# Mutating a minibinder against CheD

The target was the chemoreceptor glutamine deamidase CheD from Thermodesulfobacteriales.

Target sequence: MKPLLVEQGTFRITRSAEEVLYTKNLGACVAVGFLDQESGVAALVEYILPEKRGLKTPEGFPAFFAEEGLPLVVEEFKKQGGDPSRAKVVVAGGGRFKKSPRWLDIGSKNLAAARFFLRRLGILPLAEKTGLPFPQRMEVSLKGGIRVHTLDQVESW

Starting binder: MSVREIIYAAAKAMKNIGIDDPEELVKVMEIIIKALREYLKENGISDKAIDKLSDEDLEELARILLGIDN

Predicted structure:
Amino acid sequence: MKPLLVEQGTFRITRSAEEVLYTKNLGACVAVGFLDQESGVAALVEYILPEKRGLKTPEGFPAFFAEEGLPLVVEEFKKQGGDPSRAKVVVAGGGRFKKSPRWLDIGSKNLAAARFFLRRLGILPLAEKTGLPFPQRMEVSLKGGIRVHTLDQVESW
Amino acid sequence: MSVREIIYAAAKAMKNIGIDDPEELVKVMEIIIKALREYLKENGISDKAIDKLSDEDLEELARILLGIDN
């Protein structure tokens, strides 16, 4: 198995049964995994902030904002032969590790963005393992499915 | 002083000044921008990603997070 890191603000797509897409610890960032077993396409995106507003998208970070990153990864998933209407879709991250006032809660804002933009794309996630005060990371592969690590626990789909 | 305490102190200073003195506004915004970079790190955002945000970008982000309108 060849591990391919999905860096913050980026995404990857694979059609190789020998590749595993993975994140490091998500923190307040959100990962969305896509797996279409029938077509043999997997994707993983990790975004940092919910909406662009007056900010510029940083070079090298096509998924810096959920607003741009989620439509983009779905578009590329389709181009590779994936069908988002039948794909397994799992959301993880958006963690809350320190007590913060609501207006500074980046994790919660990112979770709201996932729900909003995935709904607009016509995608209903199979599962959400989000908003937890524990370290999380995600893996996606054709052989291993979608896996979310929360502390010592692993959940698969 | 925690990053959260710095942000609250800066917001309180802005209220006390009324945000009508440009020199004091710049000082308060500089404090908020510095604290915001540390807050992003505490929330797991990488230095690589944070370094792509200019002070101007962080000023706009701070206004959004604090709910301050023009």

All structures and binding outcomes here are computed predictions, not laboratory measurements.

## Arg4 to Glu

With the binder carrying Arg4 to Glu, the modelled complex appeared more stable. In helix 1, arginine had hydrogen-bonded to the backbone of target Lys99, whereas glutamate only grazed target Lys98, Ser100 and Leu104. A negative charge may suit this lysine-bearing loop better. The variant became the template for further mutations.

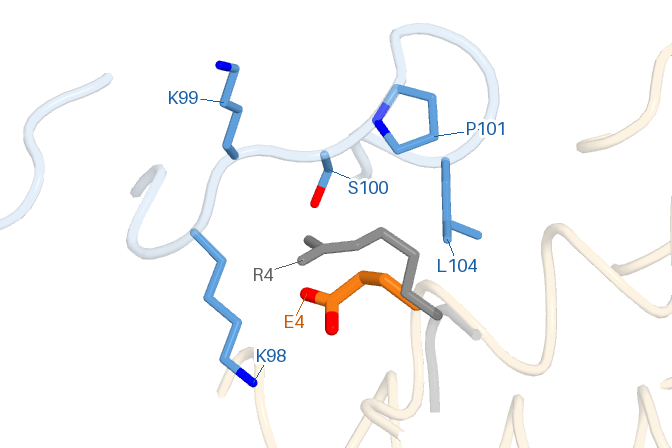
Arg4 to Glu near target Lys98 and Lys99, with the old side chain gray, the new one orange and target residues blue. In every panel, a dashed line is a polar contact in that particular model; the text follows the consensus of the predictions, so the two can differ.

## Asn43 to Gln

With Asn43 to Gln, the binder's predicted hold tightened, and the mutation was kept. Both residues, at the end of helix 2, made the same backbone-to-backbone hydrogen bond with target Ala28, so the contacts left the gain unexplained.

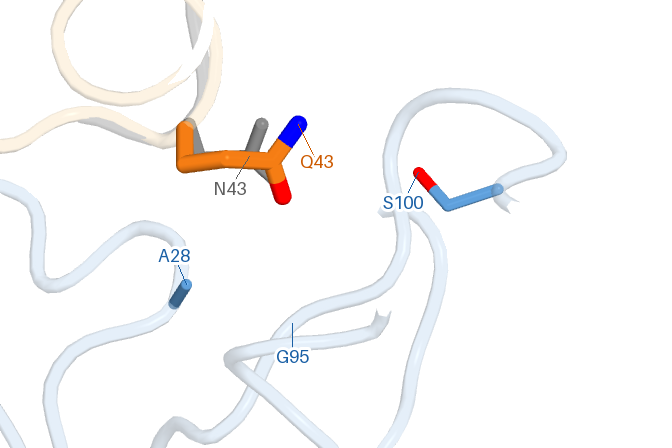
Asn43 to Gln beside target Ala28, Gly95 and Ser100.

## Ala49 to His

For Ala49 to His, predicted binding was sharply down, and the template stood. Alanine in helix 3 had rested against target Phe61. The variant could not be placed reliably on CheD, leaving the cause uncertain.

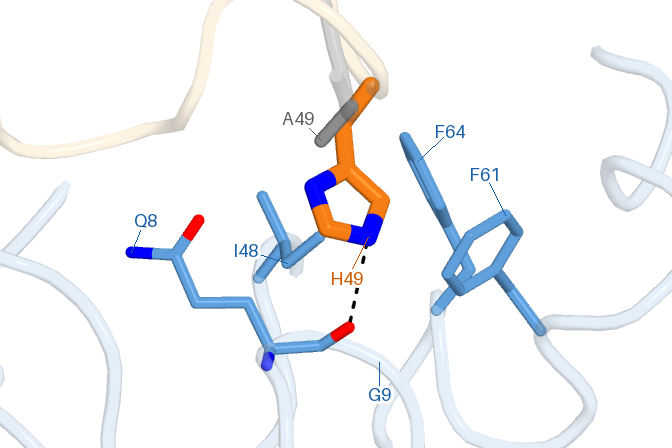
Ala49 to His among target Gln8, Ile48, Phe61 and Phe64.

## Leu61 to His

Leu61 to His was computed to be highly unfavorable and was dropped. Leucine in helix 4 had packed against target Leu49, and no trustworthy binding arrangement emerged with histidine. A polar ring may fit this greasy contact poorly.

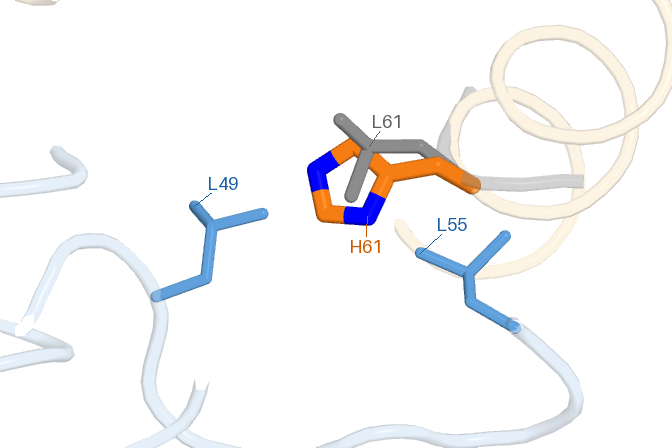
Leu61 to His beside target Leu49 and Leu55.

## Tyr8 to Asp, Ile64 to Asn and Leu66 to Met

Once the binder acquired Tyr8 to Asp, Ile64 to Asn and Leu66 to Met, the complex was predicted to be more stable, and all three joined the template.

In helix 1, Tyr8 had leaned on target Trp103; aspartate hydrogen-bonded to it and touched target Pro101. In helix 4, Ile64 had packed against target Arg53, while asparagine hydrogen-bonded to its backbone. Met66 kept leucine's contact with target Trp103, which binder Ala11 and Leu65 now also reached. Both the bonds and the fuller packing may have helped, but no mutation was tested alone.

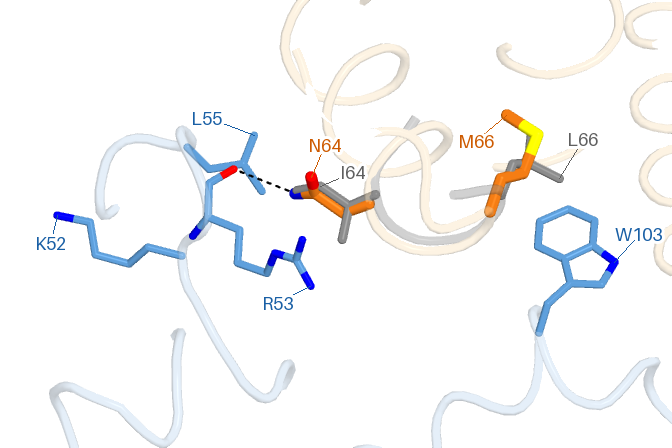
Ile64 to Asn and Leu66 to Met, with target Arg53 and Trp103.

## Ile7 to Leu and Glu60 to Ile

Ile7 to Leu with Glu60 to Ile seemed to leave predicted affinity higher, and both were carried forward. Position 7 still touched target Trp103 and Leu104. Position 60 stayed against target Leu55, now joined by binder Leu61. Nonpolar isoleucine plausibly suits a leucine neighbor better than glutamate does, though either mutation could have contributed.

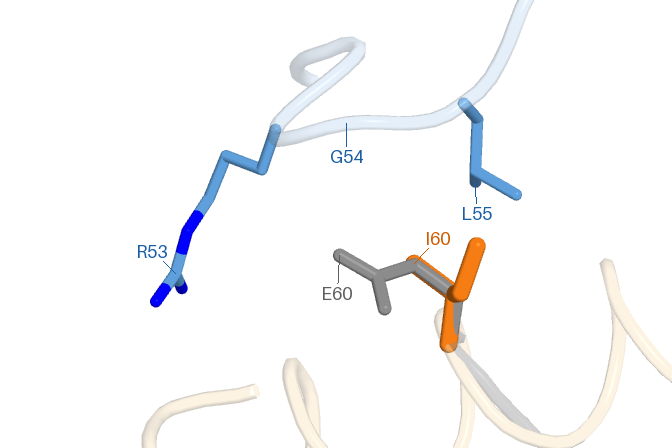
Glu60 to Ile beside target Arg53, Gly54 and Leu55.

## Lys34 to Pro, Ala49 to His and Lys52 to Leu

Carrying Lys34 to Pro, Ala49 to His and Lys52 to Leu, the modelled complex appeared about as stable as the template, which stayed. Position 34 had no lasting target contact either way, and Leu52 kept lysine's packing against target Pro58 and Phe61.

His49 reached beyond target Phe61 to Glu7, Gln8, Ile48 and Phe64. It hydrogen-bonded to target Gln8, while binder Ser46 lost a bond to that residue. Histidine was thus tolerated in this combination, for unclear reasons.

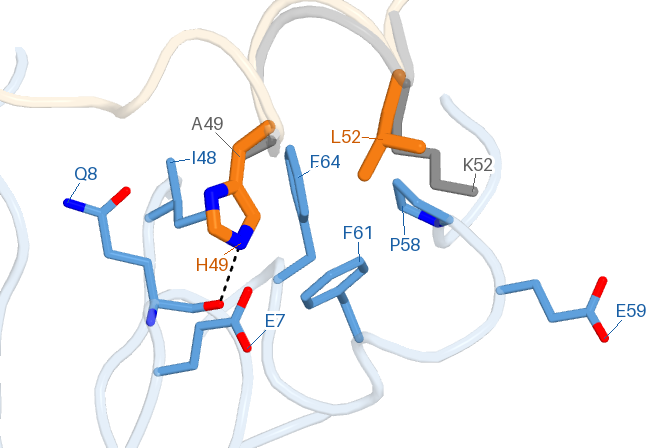
Ala49 to His and Lys52 to Leu, with target Gln8, Pro58 and Phe61.

## Asp8 to Glu, Glu42 to Leu and Lys48 to Asn

With Asp8 to Glu, Glu42 to Leu and Lys48 to Asn, the predicted hold was essentially unchanged, and none was kept. Glu8 preserved aspartate's contacts with target Pro101 and Trp103. The salt bridges from Glu42 to target Lys98 and from Lys48 to target Glu7 vanished, and Asn48 only brushed target Phe61. Those bridges may add little, unless the mutations offset one another.

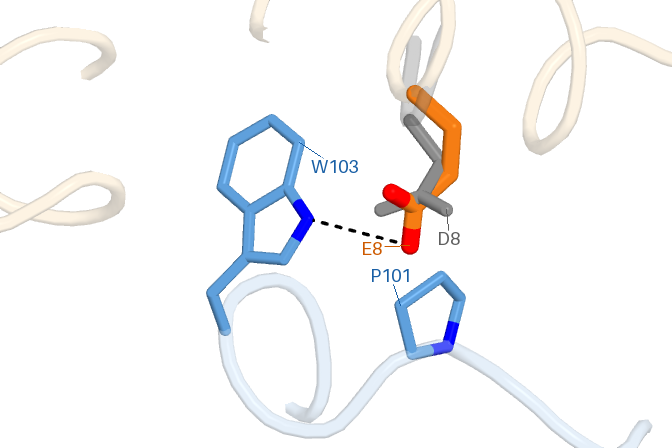
Asp8 to Glu beside target Pro101 and Trp103.

## Ala49 to Pro

The prediction for Ala49 to Pro was a steep drop in binding, so it was discarded. Alanine had touched target Phe61, but the variant gave no dependable complex. Proline lacks a backbone amide hydrogen and may have distorted helix 3.

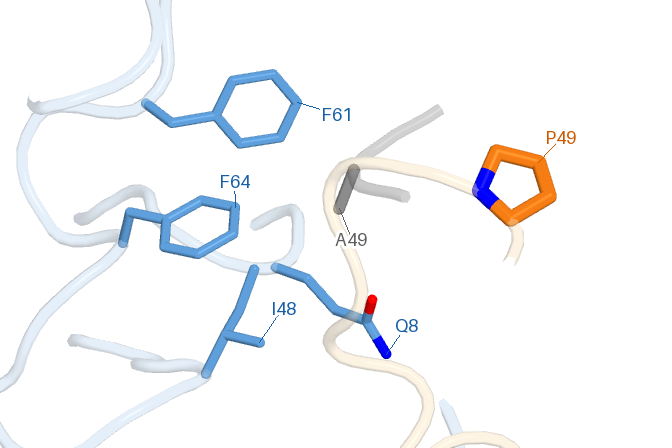
Ala49 to Pro laid onto the template's pose, near target Gln8, Ile48, Phe61 and Phe64.

## Asp57 to Ser, Asn64 to Asp and Leu65 to Ile

Together, Asp57 to Ser, Asn64 to Asp and Leu65 to Ile were computed to be strongly unfavorable and were set aside. Ser57 nearly lost aspartate's contact with target Leu55. Asp64 traded hydrogen bonds with target Arg53 for a salt bridge, and Ile65 kept target Trp103 but lost Lys109. Any of these helix 4 changes could have been responsible.

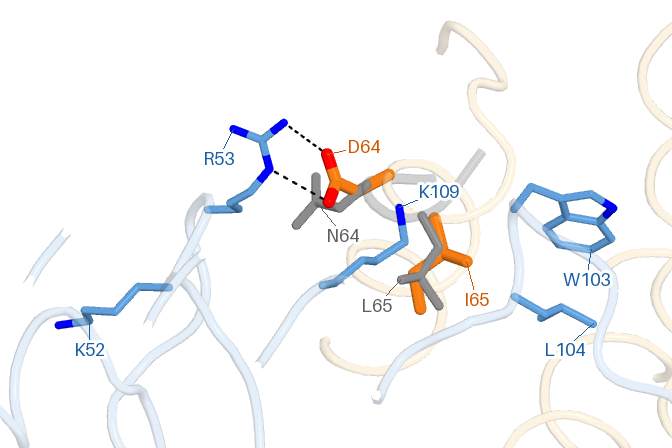
Leu65 to Ile and Asn64 to Asp, with target Arg53, Trp103 and Lys109.

## Glu42 to Gln

Given Glu42 to Gln, the complex was expected to be about as stable as before, and the template stayed. The neutral amide in helix 2 gave up the salt bridge to target Lys98 with no steady replacement. That pairing seemed dispensable, perhaps because water competes well for such charges.

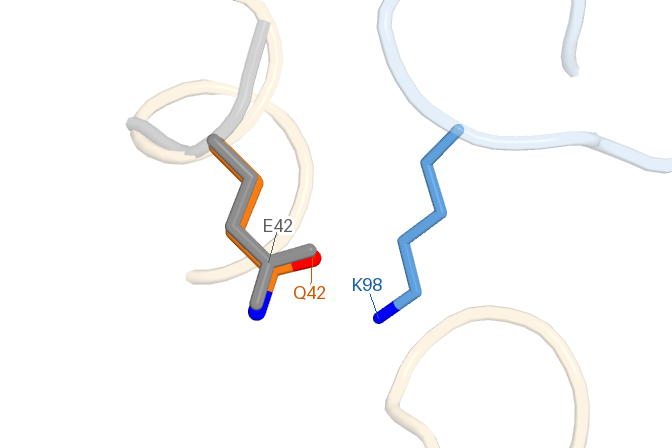
Glu42 to Gln near target Lys98.

## Asp47 to Glu and Lys52 to Leu

Asp47 to Glu with Lys52 to Leu seemed to leave predicted affinity where it was, and neither was adopted. Neither acid at position 47 steadily engaged CheD. Leu52 covered target Pro58 and Phe61 as lysine had, while binder Ala49 lost its contact with the latter.

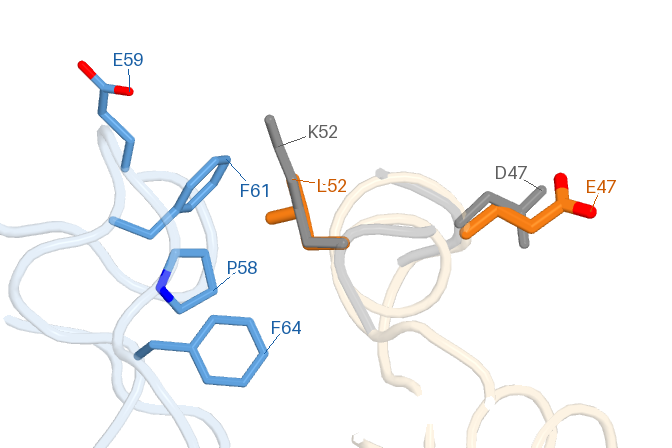
Lys52 to Leu and Asp47 to Glu, with target Pro58 and Phe61.

## Asp51 to Asn

Carrying Asp51 to Asn, the modelled complex appeared about as stable as the template, which was retained. Neither side chain at this helix 3 position made lasting contact with CheD, probably why removing the charge mattered little.

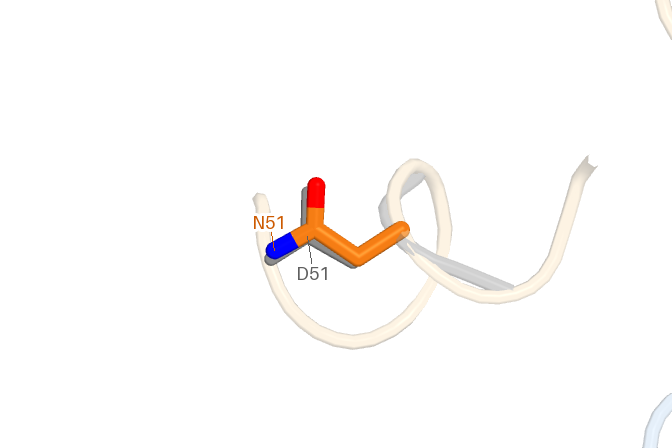
Asp51 to Asn, with no target residue close enough to draw.

## Lys52 to Leu

With Lys52 to Leu alone, the predicted hold was much the same, so lysine stayed. Both residues lay against target Pro58 and Phe61, although binder Ala49 again lost touch with that phenylalanine. Lysine's hydrocarbon stem may already have supplied the packing that leucine offered.

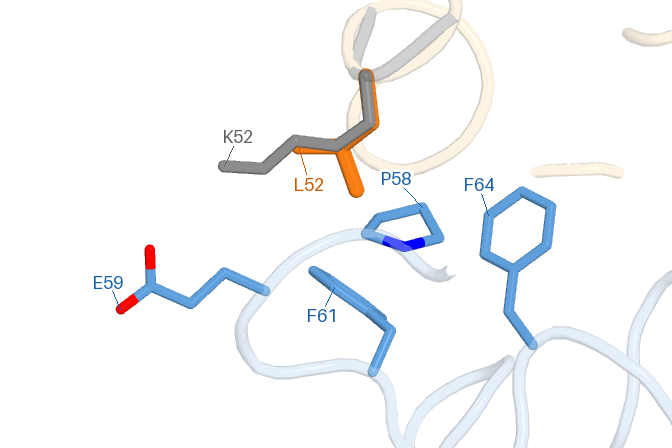
Lys52 to Leu beside target Pro58 and Phe61.

## Tyr39 to Gln and Ala62 to Asp

For Tyr39 to Gln with Ala62 to Asp, predicted binding was down, and the pair was rejected. Tyrosine in helix 2 had hydrogen-bonded to target Ser100 and the Leu104 backbone while packing against Leu104 and Ile106. Glutamine touched target Ser100 and Leu104 without those bonds. Position 62 only skimmed target Trp103 either way.

Binder Gln43 gained hydrogen bonds to the target backbone at Leu104 and Ile106, but helix 1 lost packing against target Pro101, Trp103 and Leu104. Removing tyrosine was a plausible cause, though the new charge could also have hurt.

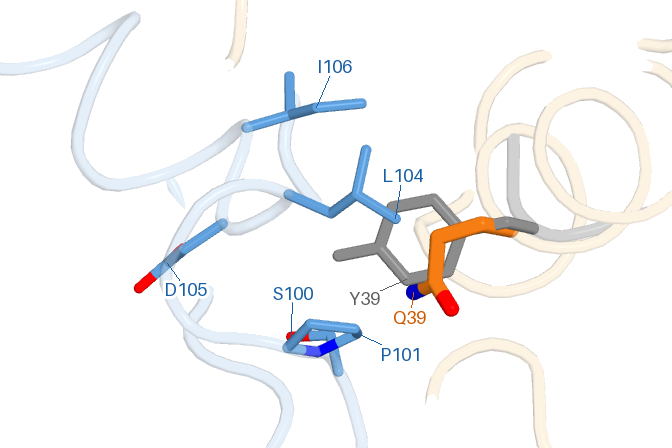
Tyr39 to Gln beside target Ser100, Leu104 and Ile106.

## Asp57 to Leu

Asp57 to Leu was predicted to be very unfavorable and was not kept. Both residues rested against target Leu55, and binder Tyr39 even gained packing with target Ser100, so the contacts did not explain the loss. Aspartate may stabilize the start of helix 4, where negative charge is often helpful.

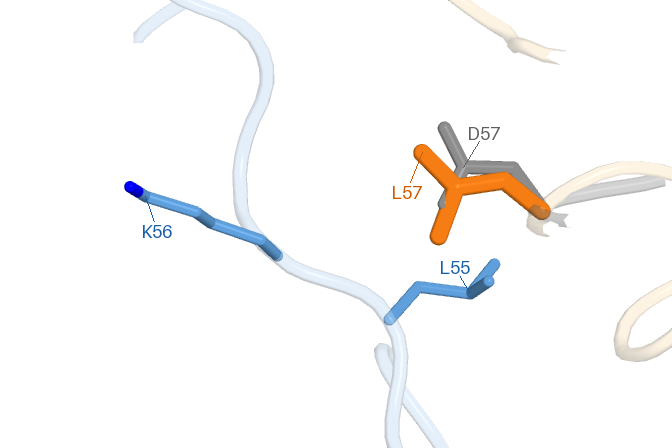
Asp57 to Leu near target Leu55 and Lys56.

## Ala49 to Gly

After Ala49 to Gly, the complex was expected to be about as stable as before, and the template stood. Without alanine's methyl group against target Phe61, glycine only grazed that ring and target Phe64. Binder Lys48 also lost its packing there, suggesting that these contacts contributed little.

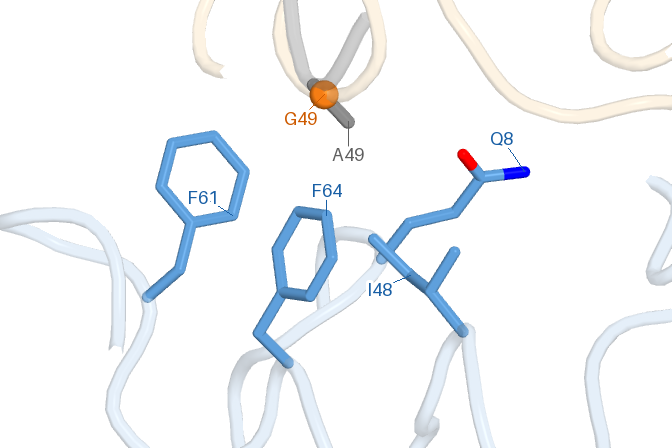
Ala49 to Gly near target Phe61 and Phe64.

## What CheD wants from a binder

The best design combined Arg4 to Glu, Ile7 to Leu, Tyr8 to Asp, Asn43 to Gln, Glu60 to Ile, Ile64 to Asn and Leu66 to Met. It was predicted to bind far better than the starting binder, with a confidently modelled interface.

Final binder: MSVEEILDAAAKAMKNIGIDDPEELVKVMEIIIKALREYLKEQGISDKAIDKLSDEDLEILARNLMGIDN

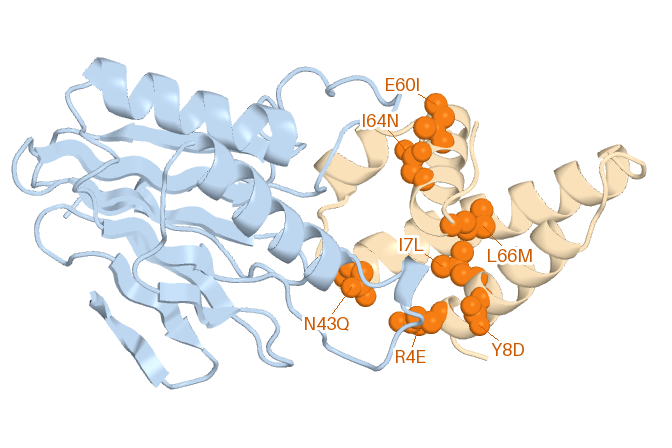
The final complex, with CheD pale blue, the binder pale orange and side chains that differ from the start as orange spheres.

Around target Trp103 and Leu104, the predictions favored nonpolar packing from binder Leu7, Ala11, Leu65 and Met66, plus hydrogen bonds from Tyr39 and an acid at position 8. Along helix 4, they favored aliphatic Ile60 and Leu61 against target Leu55, with Asn64 bonding to target Arg53. Of the adopted mutations, only those giving Glu4 and Gln43 were shown to help individually.

Helix 3 covered target Phe61 with some latitude: binder position 52 accepted lysine or leucine, and position 49 alanine or glycine. The charges at binder positions 42 and 51 appeared optional.

The predictions argued against proline at binder position 49, histidine there as a lone mutation, histidine at 61 and leucine at 57. They also disfavored the combinations that replaced Tyr39 and Ala62, or Asp57, Asn64 and Leu65.